The target was bacterial methylated-DNA--[protein]-cysteine S-methyltransferase.

Target sequence: MKEKSPTAERSPRWQAIYEVVARIPYGRVATYGQVAALAGYPGRARQVGYALAGMPEDLDLPWHRVINAQGEVSPRTWTKIHEFQQVLLEREGIVFKGVRLDLKCYRWEPEDS

Starting nanobody, numbered sequentially along its chain: EVQLVESGGGLVQPGGSLTLSCAASGFTPYLATMAWYRQAPGKKRELVAGIVNRDDKIYMDSVKGRFTISRDNAKNSVYLQMNSLRAEDTAVYYCARIRLAGLISGDSSGSWGQGTLVTVSS

Structure prediction before any mutation:
């Protein structure tokens, strides 16, 4: 059977992004731009957002550990997914002052190979 | 098409118990992030409890130790067991599917049921 992917073959870009996200440790965060750069797509932070939004539900990835460059789960406070994301991070021991965490304290620093 | 139907609400005395049910269709709730929210009269809807993927559960402080979220994969259902109920637990309770599409959209709602009323009163 010729497999016809409903996505662009699970896009190599999206797969690379998911592999980076899977590595973010408990209690640490990565910015969208950091994930993009580590996946081999520097400057493509927006593509990380699209990949997470389209992530298959059967992938058990720590999507909640990806945040914006200001240390916020959302630049606005309107959506329920972002409230849930903040609660998940707080359960991991991350402290927010309002909607912002301190990236100096919590940003993932992956080891070099 | 995603549908969520809550049931099990009612009138109960303080200290009592109720089990809320959420029947899901149009997706597999075992794989989804599911949550219970509630909205008391004149207040904003608030998160009560959530279950992430298999069995990773969270509870807001106001309900920890009193409420338990669970799911039954064979019945495509999610439950909220509410014990030691208090007057301040009076609210319409909503089952919700939390979707990651909300990370990039302006839609904060996700999928909601119609709600089931819980009234805690003597």
């Amino acid at each position: 059977m010729k497999e016809k992917s409903p996505t662009a073959e699970r896009s190599p870009r999206w797969q690379a992004i998911y592999e980076v996200v899977a590595r973010i440790p408990y209690g640490r965060v990565a910015t969208y731009g950091q994930v993009a750069a580590l996946a081999g797509y520097p400057g493509r932070a927006r593509q990380v957002g699209y990949a997470l939004a389209g992530m298959p539900e059967d992938l058990d990835l720590p999507w909640h550990r990806v945040i914006n460059a200001q240390g916020e789960v959302s630049p606005r406070t309107w959506t329920k997914i972002h409230e849930f994301q903040q609660v998940l991070l707080e359960r991991e021991g991350i402290v927010f002052k309002g909607v912002r965490l301190d990236l100096k304290c919590y940003r993932w620093e992956p080891e070099d190979s | 098409e995603v549908q969520l139907v809550e049931s099990g609400g009612g009138l109960v005395q303080p200290g009592g118990s109720l089990t809320l049910s959420c029947a899901a269709s149009g997706f597999t709730p075992y794989l989804a992030t599911m949550a219970w929210y509630r909205q008391a009269p004149g207040k904003k809807r608030e998160l009560v409890a959530g279950i992430v993927n298999r069995d990773d559960k969270i509870y807001m402080d106001s309900v920890k130790g009193r409420f338990t979220i669970s799911r039954d994969n064979a019945k495509n259902s999610v439950y909220l067991q509410m014990n030691s109920l208090r007057a301040e637990d009076t609210a319409v309770y909503y089952c919700a599917r939390i979707r990651l599409a909300g990370l990039i959209s302006g839609d904060s709602s996700g999928s909601w049921g119609q709600g089931t009323l819980v009234t805690v009163s003597s």

All structures and outcomes here came from computation, not from an assay.

## Step 1: positions 53 and 110

The p.Asn53Arg/p.Gly110Asp variant was predicted to bind far better than the starting design and became the baseline. In CDR2, Asn53 had only grazed target Asp60. Arg53 formed a salt bridge with it, hydrogen-bonded to the backbone of target Leu61 and lay against target Pro62 and His64, despite the like charge of target Arg65 nearby. Binder Asp110 merely brushed target Lys80. The contacts pointed to the long, positive arginine, although the two mutations were not separated here.

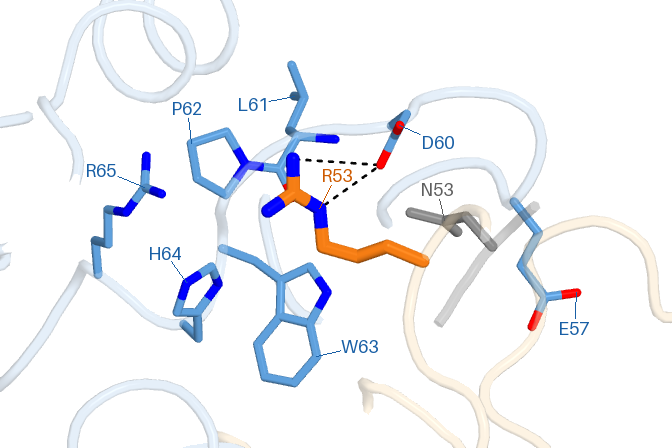
The p.Asn53Arg site, with the old side chain gray, the new one orange and target residues, including Asp60, Pro62 and His64, blue. Here and below, any dashes link polar atoms that lie close in one sampled model; the text follows the consensus of the predictions, so the two can differ.

## Step 2: positions 103 and 106

After p.Leu103Val/p.Gly106Ser, the binder was expected to hold on far more loosely, and the baseline stayed. In CDR3, Leu103 had nestled against target Leu52, Trp63 and Ile81, whereas the shorter valine met target Tyr32 and Arg76. Binder Ser106 picked up target Trp78, which apparently could not make up for the lost hydrophobic packing.

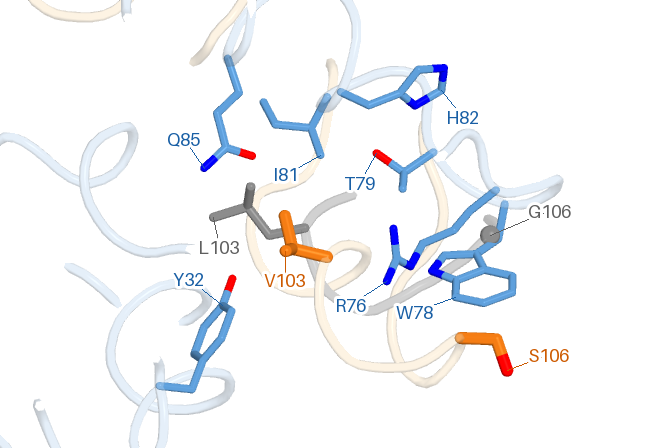
The p.Leu103Val/p.Gly106Ser sites with target Tyr32, Arg76, Trp78 and Ile81.

## Step 3: position 109

For p.Ser109Glu, the prediction was enhanced binding, and the mutation joined the baseline. Neither serine nor glutamate made a lasting contact with the target from this CDR3 position, so the contacts did not explain the gain.

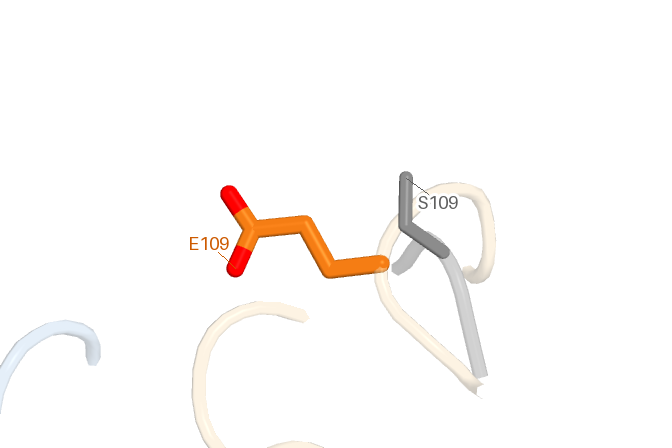
The p.Ser109Glu site, with no target residue near enough to draw.

## Step 4: positions 98 and 103

The p.Ile98Gln/p.Leu103Gln variant was predicted to bind far worse and was dropped. Binder Ile98 had touched target Lys80, Ile81 and Phe84, of which glutamine kept only Ile81. Binder Gln103 left target Trp63 and Ile81 for Tyr32, and the nanobody shifted on the target. Polar amides probably suited this largely nonpolar surface poorly.

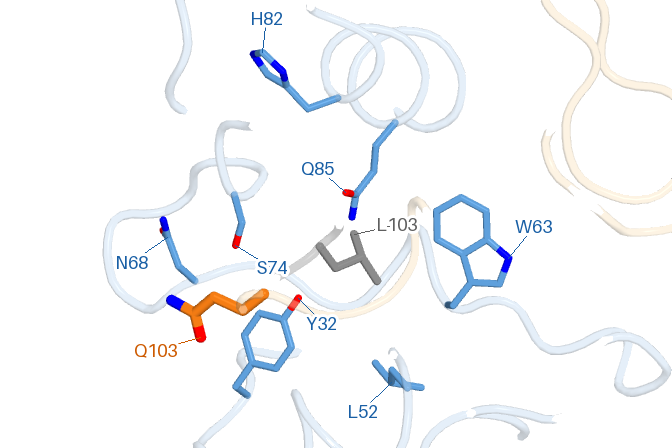
The p.Leu103Gln site with target Tyr32, Leu52 and Trp63.

## Step 5: positions 33 and 97

After p.Thr33Trp/p.Arg97Tyr, the modelled grip was far looser, and neither mutation was kept. In CDR1, Trp33 retained target Ile81 and Phe84 and added Trp63, but binder Val52 lost that same tryptophan. Tyrosine could not replace the salt bridge from binder Arg97 to target Glu57. Crowding, lost charge or both may have been responsible.

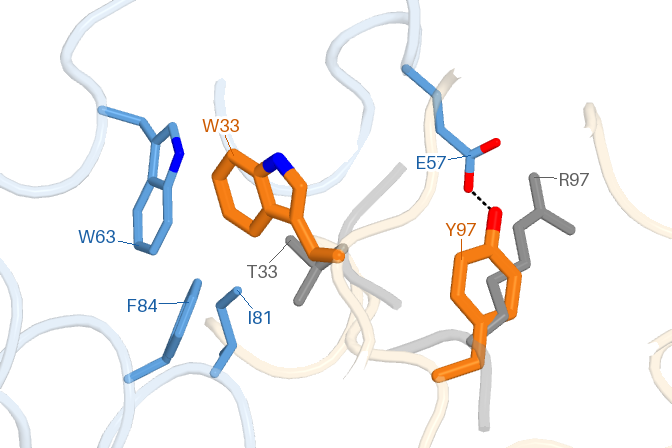
The p.Thr33Trp/p.Arg97Tyr sites with target Glu57, Trp63, Ile81 and Phe84.

## Step 6: positions 53 and 102

For p.Arg53Leu/p.Gly102Thr, the prediction was greatly reduced binding, so the baseline stood. Binder Leu53 still rested on target Asp60 but offered neither salt bridge nor hydrogen bond. Binder Thr102 lost the backbone hydrogen bond that glycine had made to target Thr79. Either loss could have mattered.

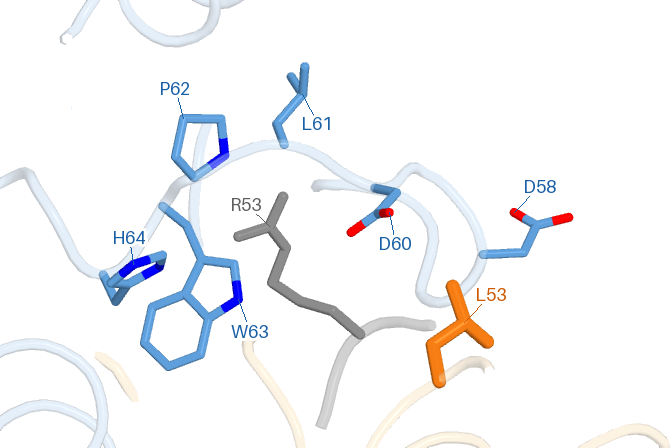
The p.Arg53Leu site with target Asp60, Leu61, Pro62 and His64.

## Step 7: position 104

The p.Ile104Pro variant was computed to bind far worse and was set aside. Binder Ile104 had covered Gly49, Tyr50 and Ala53 on a target helix, while proline only skimmed Tyr50. Its rigid ring may also have reshaped CDR3, since binder Arg99 lost its salt bridge to target Glu57.

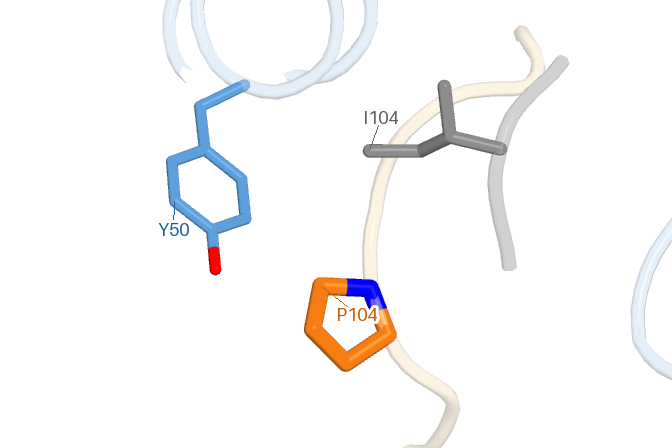
The p.Ile104Pro site with target Tyr50, the old binder overlaid on the new pose.

## Step 8: positions 56 and 107

After p.Asp56Arg/p.Asp107Arg, the binder was expected to hold on far more loosely than the baseline, which was retained. Binder Asp107 had touched target Thr79 and held target Lys80 through a salt bridge and a hydrogen bond to its backbone, whereas Arg107 found no stable partner. Binder Arg56 kept target Leu88 but sat near target Arg65. Both charge reversals plausibly brought repulsion.

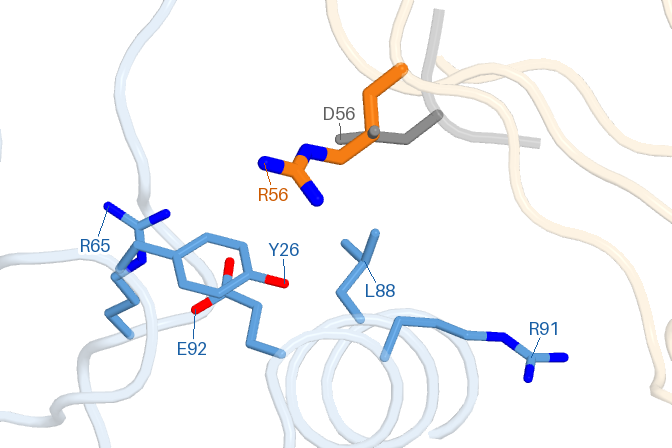
The p.Asp56Arg site with target Arg65, Leu88 and Arg91.

## Step 9: position 53

For p.Arg53Ser, the prediction was much weaker binding, and arginine stayed. Serine scarcely reached target Asp60, much like the original asparagine. This single mutation isolated the value of binder Arg53 and suggested that the target loop called for reach and positive charge, which asparagine, leucine and serine all lacked.

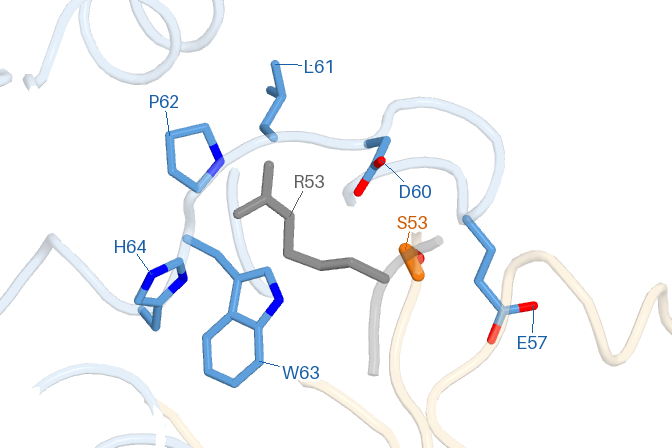
The p.Arg53Ser site with target Asp60, Leu61, Pro62 and His64.

## Step 10: positions 103 and 110

The p.Leu103Gln/p.Asp110Phe variant was predicted to bind far worse and was discarded. Binder Gln103 again gave up target Trp63 and Ile81, this time making a backbone hydrogen bond to target Arg76. Binder Phe110 gained target Thr79 and Ile81, but the nanobody changed position, and the new packing apparently did not compensate.

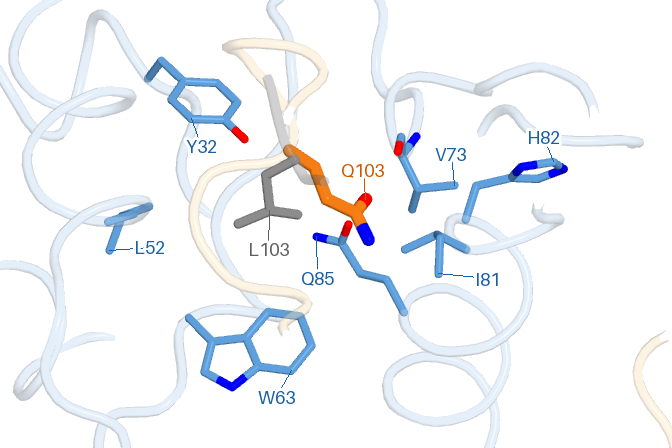
The p.Leu103Gln site with target Leu52, Trp63 and Ile81.

## Step 11: position 57

After p.Lys57His, the modelled hold was looser, so lysine remained. The hydrogen bond to target Arg91 survived, as it came from the binder's backbone. Some packing by binder Leu31 and Thr33 disappeared, but nothing at the mutated site explained the decline.

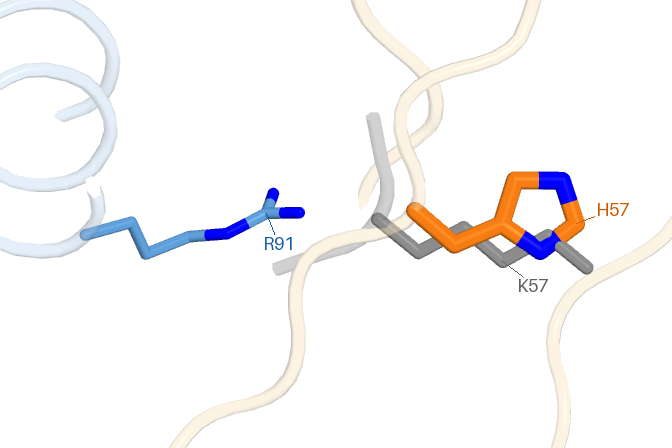
The p.Lys57His site with target Arg91.

## Step 12: position 98

For p.Ile98Val, the prediction was sharply reduced binding, and the baseline was unchanged. Valine, one carbon smaller, still touched target Lys80, Ile81 and Phe84. Its partners therefore did not explain so large a drop, though it may have filled the space less snugly.

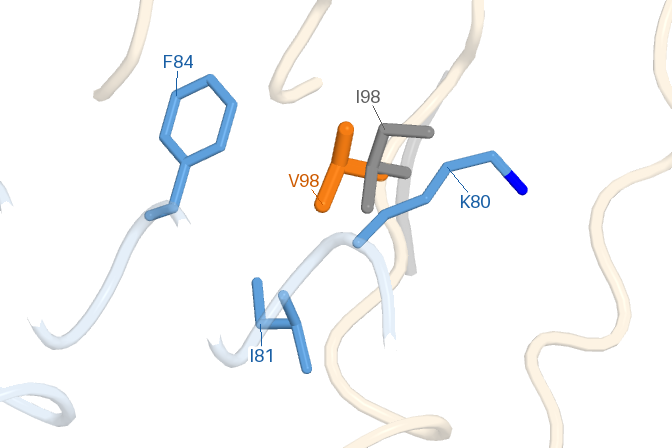
The p.Ile98Val site with target Lys80, Ile81 and Phe84.

## Step 13: position 100

The p.Leu100Gly variant was computed to bind far worse and was not kept. Binder Leu100 had sat among target Ala53, Met55, Trp63 and Ile81. Glycine made only glancing contact with target Leu52 and Trp63, and the nanobody moved. Removing the side chain probably took away a hydrophobic anchor and loosened the loop.

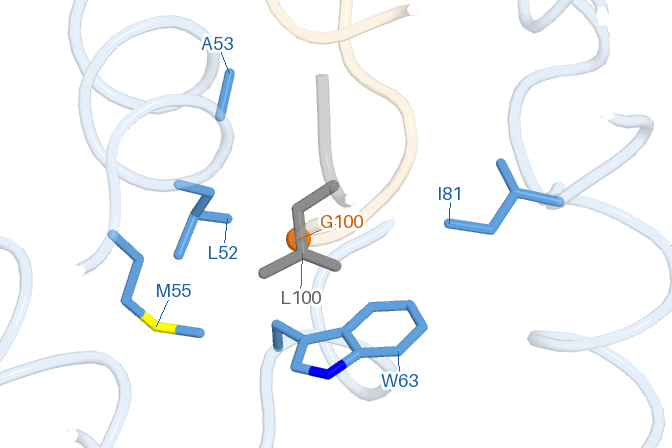
The p.Leu100Gly site with target Ala53, Met55, Trp63 and Ile81.

## Step 14: positions 56 and 107

After p.Asp56Leu/p.Asp107Glu, the binder was expected to hold on far more loosely, and both aspartates stayed. Binder Leu56 still met target Leu88. Binder Glu107 kept the negative charge but lost target Thr79 and Lys80, only brushing Trp78. Side-chain length thus seemed to matter at 107, although position 56 could also have contributed.

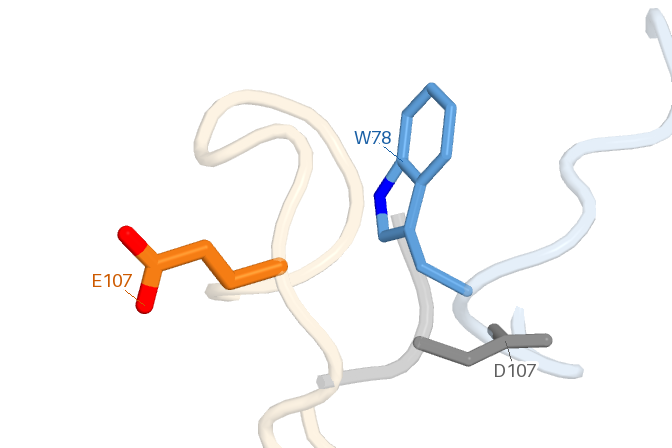
The p.Asp107Glu site with target Trp78, the old binder overlaid on the new pose.

## Step 15: positions 101 and 104

For p.Ala101Asn/p.Ile104Val, the prediction was greatly reduced binding, and the pair was dropped. Binder Asn101 lost alanine's backbone-to-backbone hydrogen bond with target Ala53. Binder Val104 kept target Gly49 and Tyr50 but also lost Ala53, suggesting a poorer fit of CDR3 along this helix.

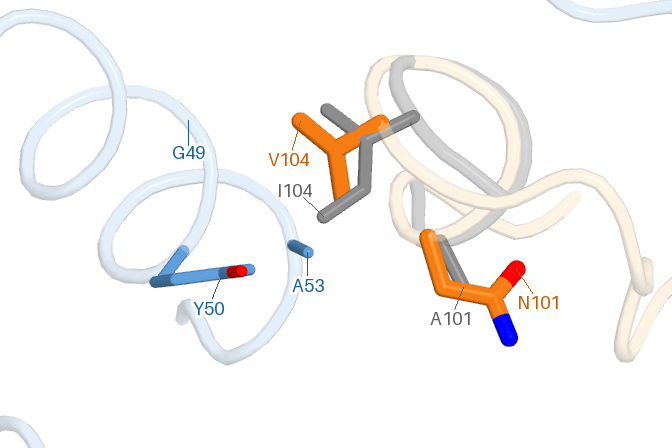
The p.Ala101Asn/p.Ile104Val sites with target Gly49, Tyr50 and Ala53.

## Step 16: positions 99 and 103

The p.Arg99Leu/p.Leu103Gly variant was predicted to bind far worse and was set aside. Binder Leu99 traded a salt bridge with target Glu57 for a backbone hydrogen bond to target Thr79. Binder Gly103 lost target Trp63 and Ile81, and the nanobody settled differently. Lost charge and lost packing may both have contributed.

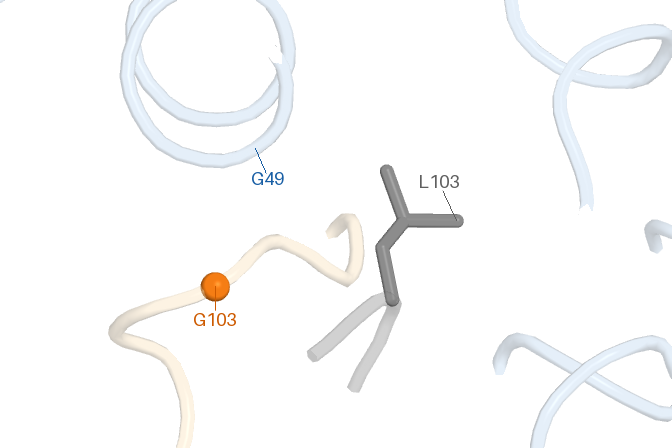
The p.Leu103Gly site with target Gly49, the old binder overlaid on the new pose.

## What the predictions favored

The best design carried p.Asn53Arg/p.Ser109Glu/p.Gly110Asp. It was predicted to bind far better than the start, with a confidently modelled interface.

Final sequence: EVQLVESGGGLVQPGGSLTLSCAASGFTPYLATMAWYRQAPGKKRELVAGIVRRDDKIYMDSVKGRFTISRDNAKNSVYLQMNSLRAEDTAVYYCARIRLAGLISGDSEDSWGQGTLVTVSS

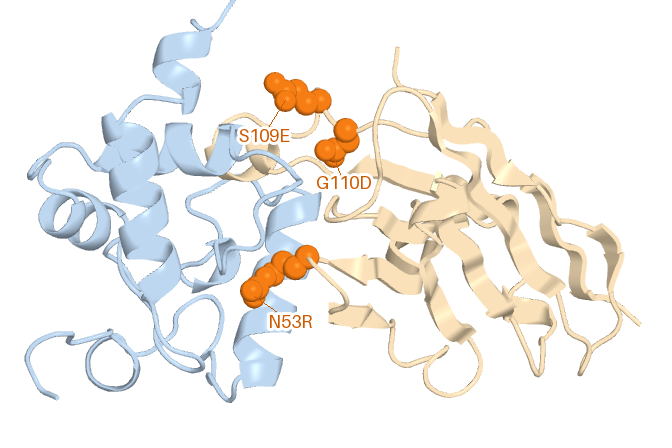
The final complex, with the target pale blue, the binder pale orange and the p.Asn53Arg/p.Ser109Glu/p.Gly110Asp side chains as orange spheres.

The predictions favored large aliphatic side chains in CDR3. Binder Ile98, Leu100, Leu103 and Ile104 covered the nonpolar surface around target Ala53, Trp63, Ile81 and Phe84. Single mutations supported positions 98, 100 and 104, whereas 103 was only changed in pairs. Binder Thr33, Val52 and Ile58 extended the packing around target Phe84.

Around that core, they favored complementary charges: binder Arg53 and Arg54 at target Asp60, binder Arg97 and Arg99 at target Glu57, and the short binder Asp107 at target Lys80. Of these, only Arg53 was tested alone. Binder Glu109 was also preferred, for no visible reason. The changes to avoid, by these predictions, were shrinking the aliphatic residues even slightly, making them polar, placing proline at 104, and removing or reversing the paired charges.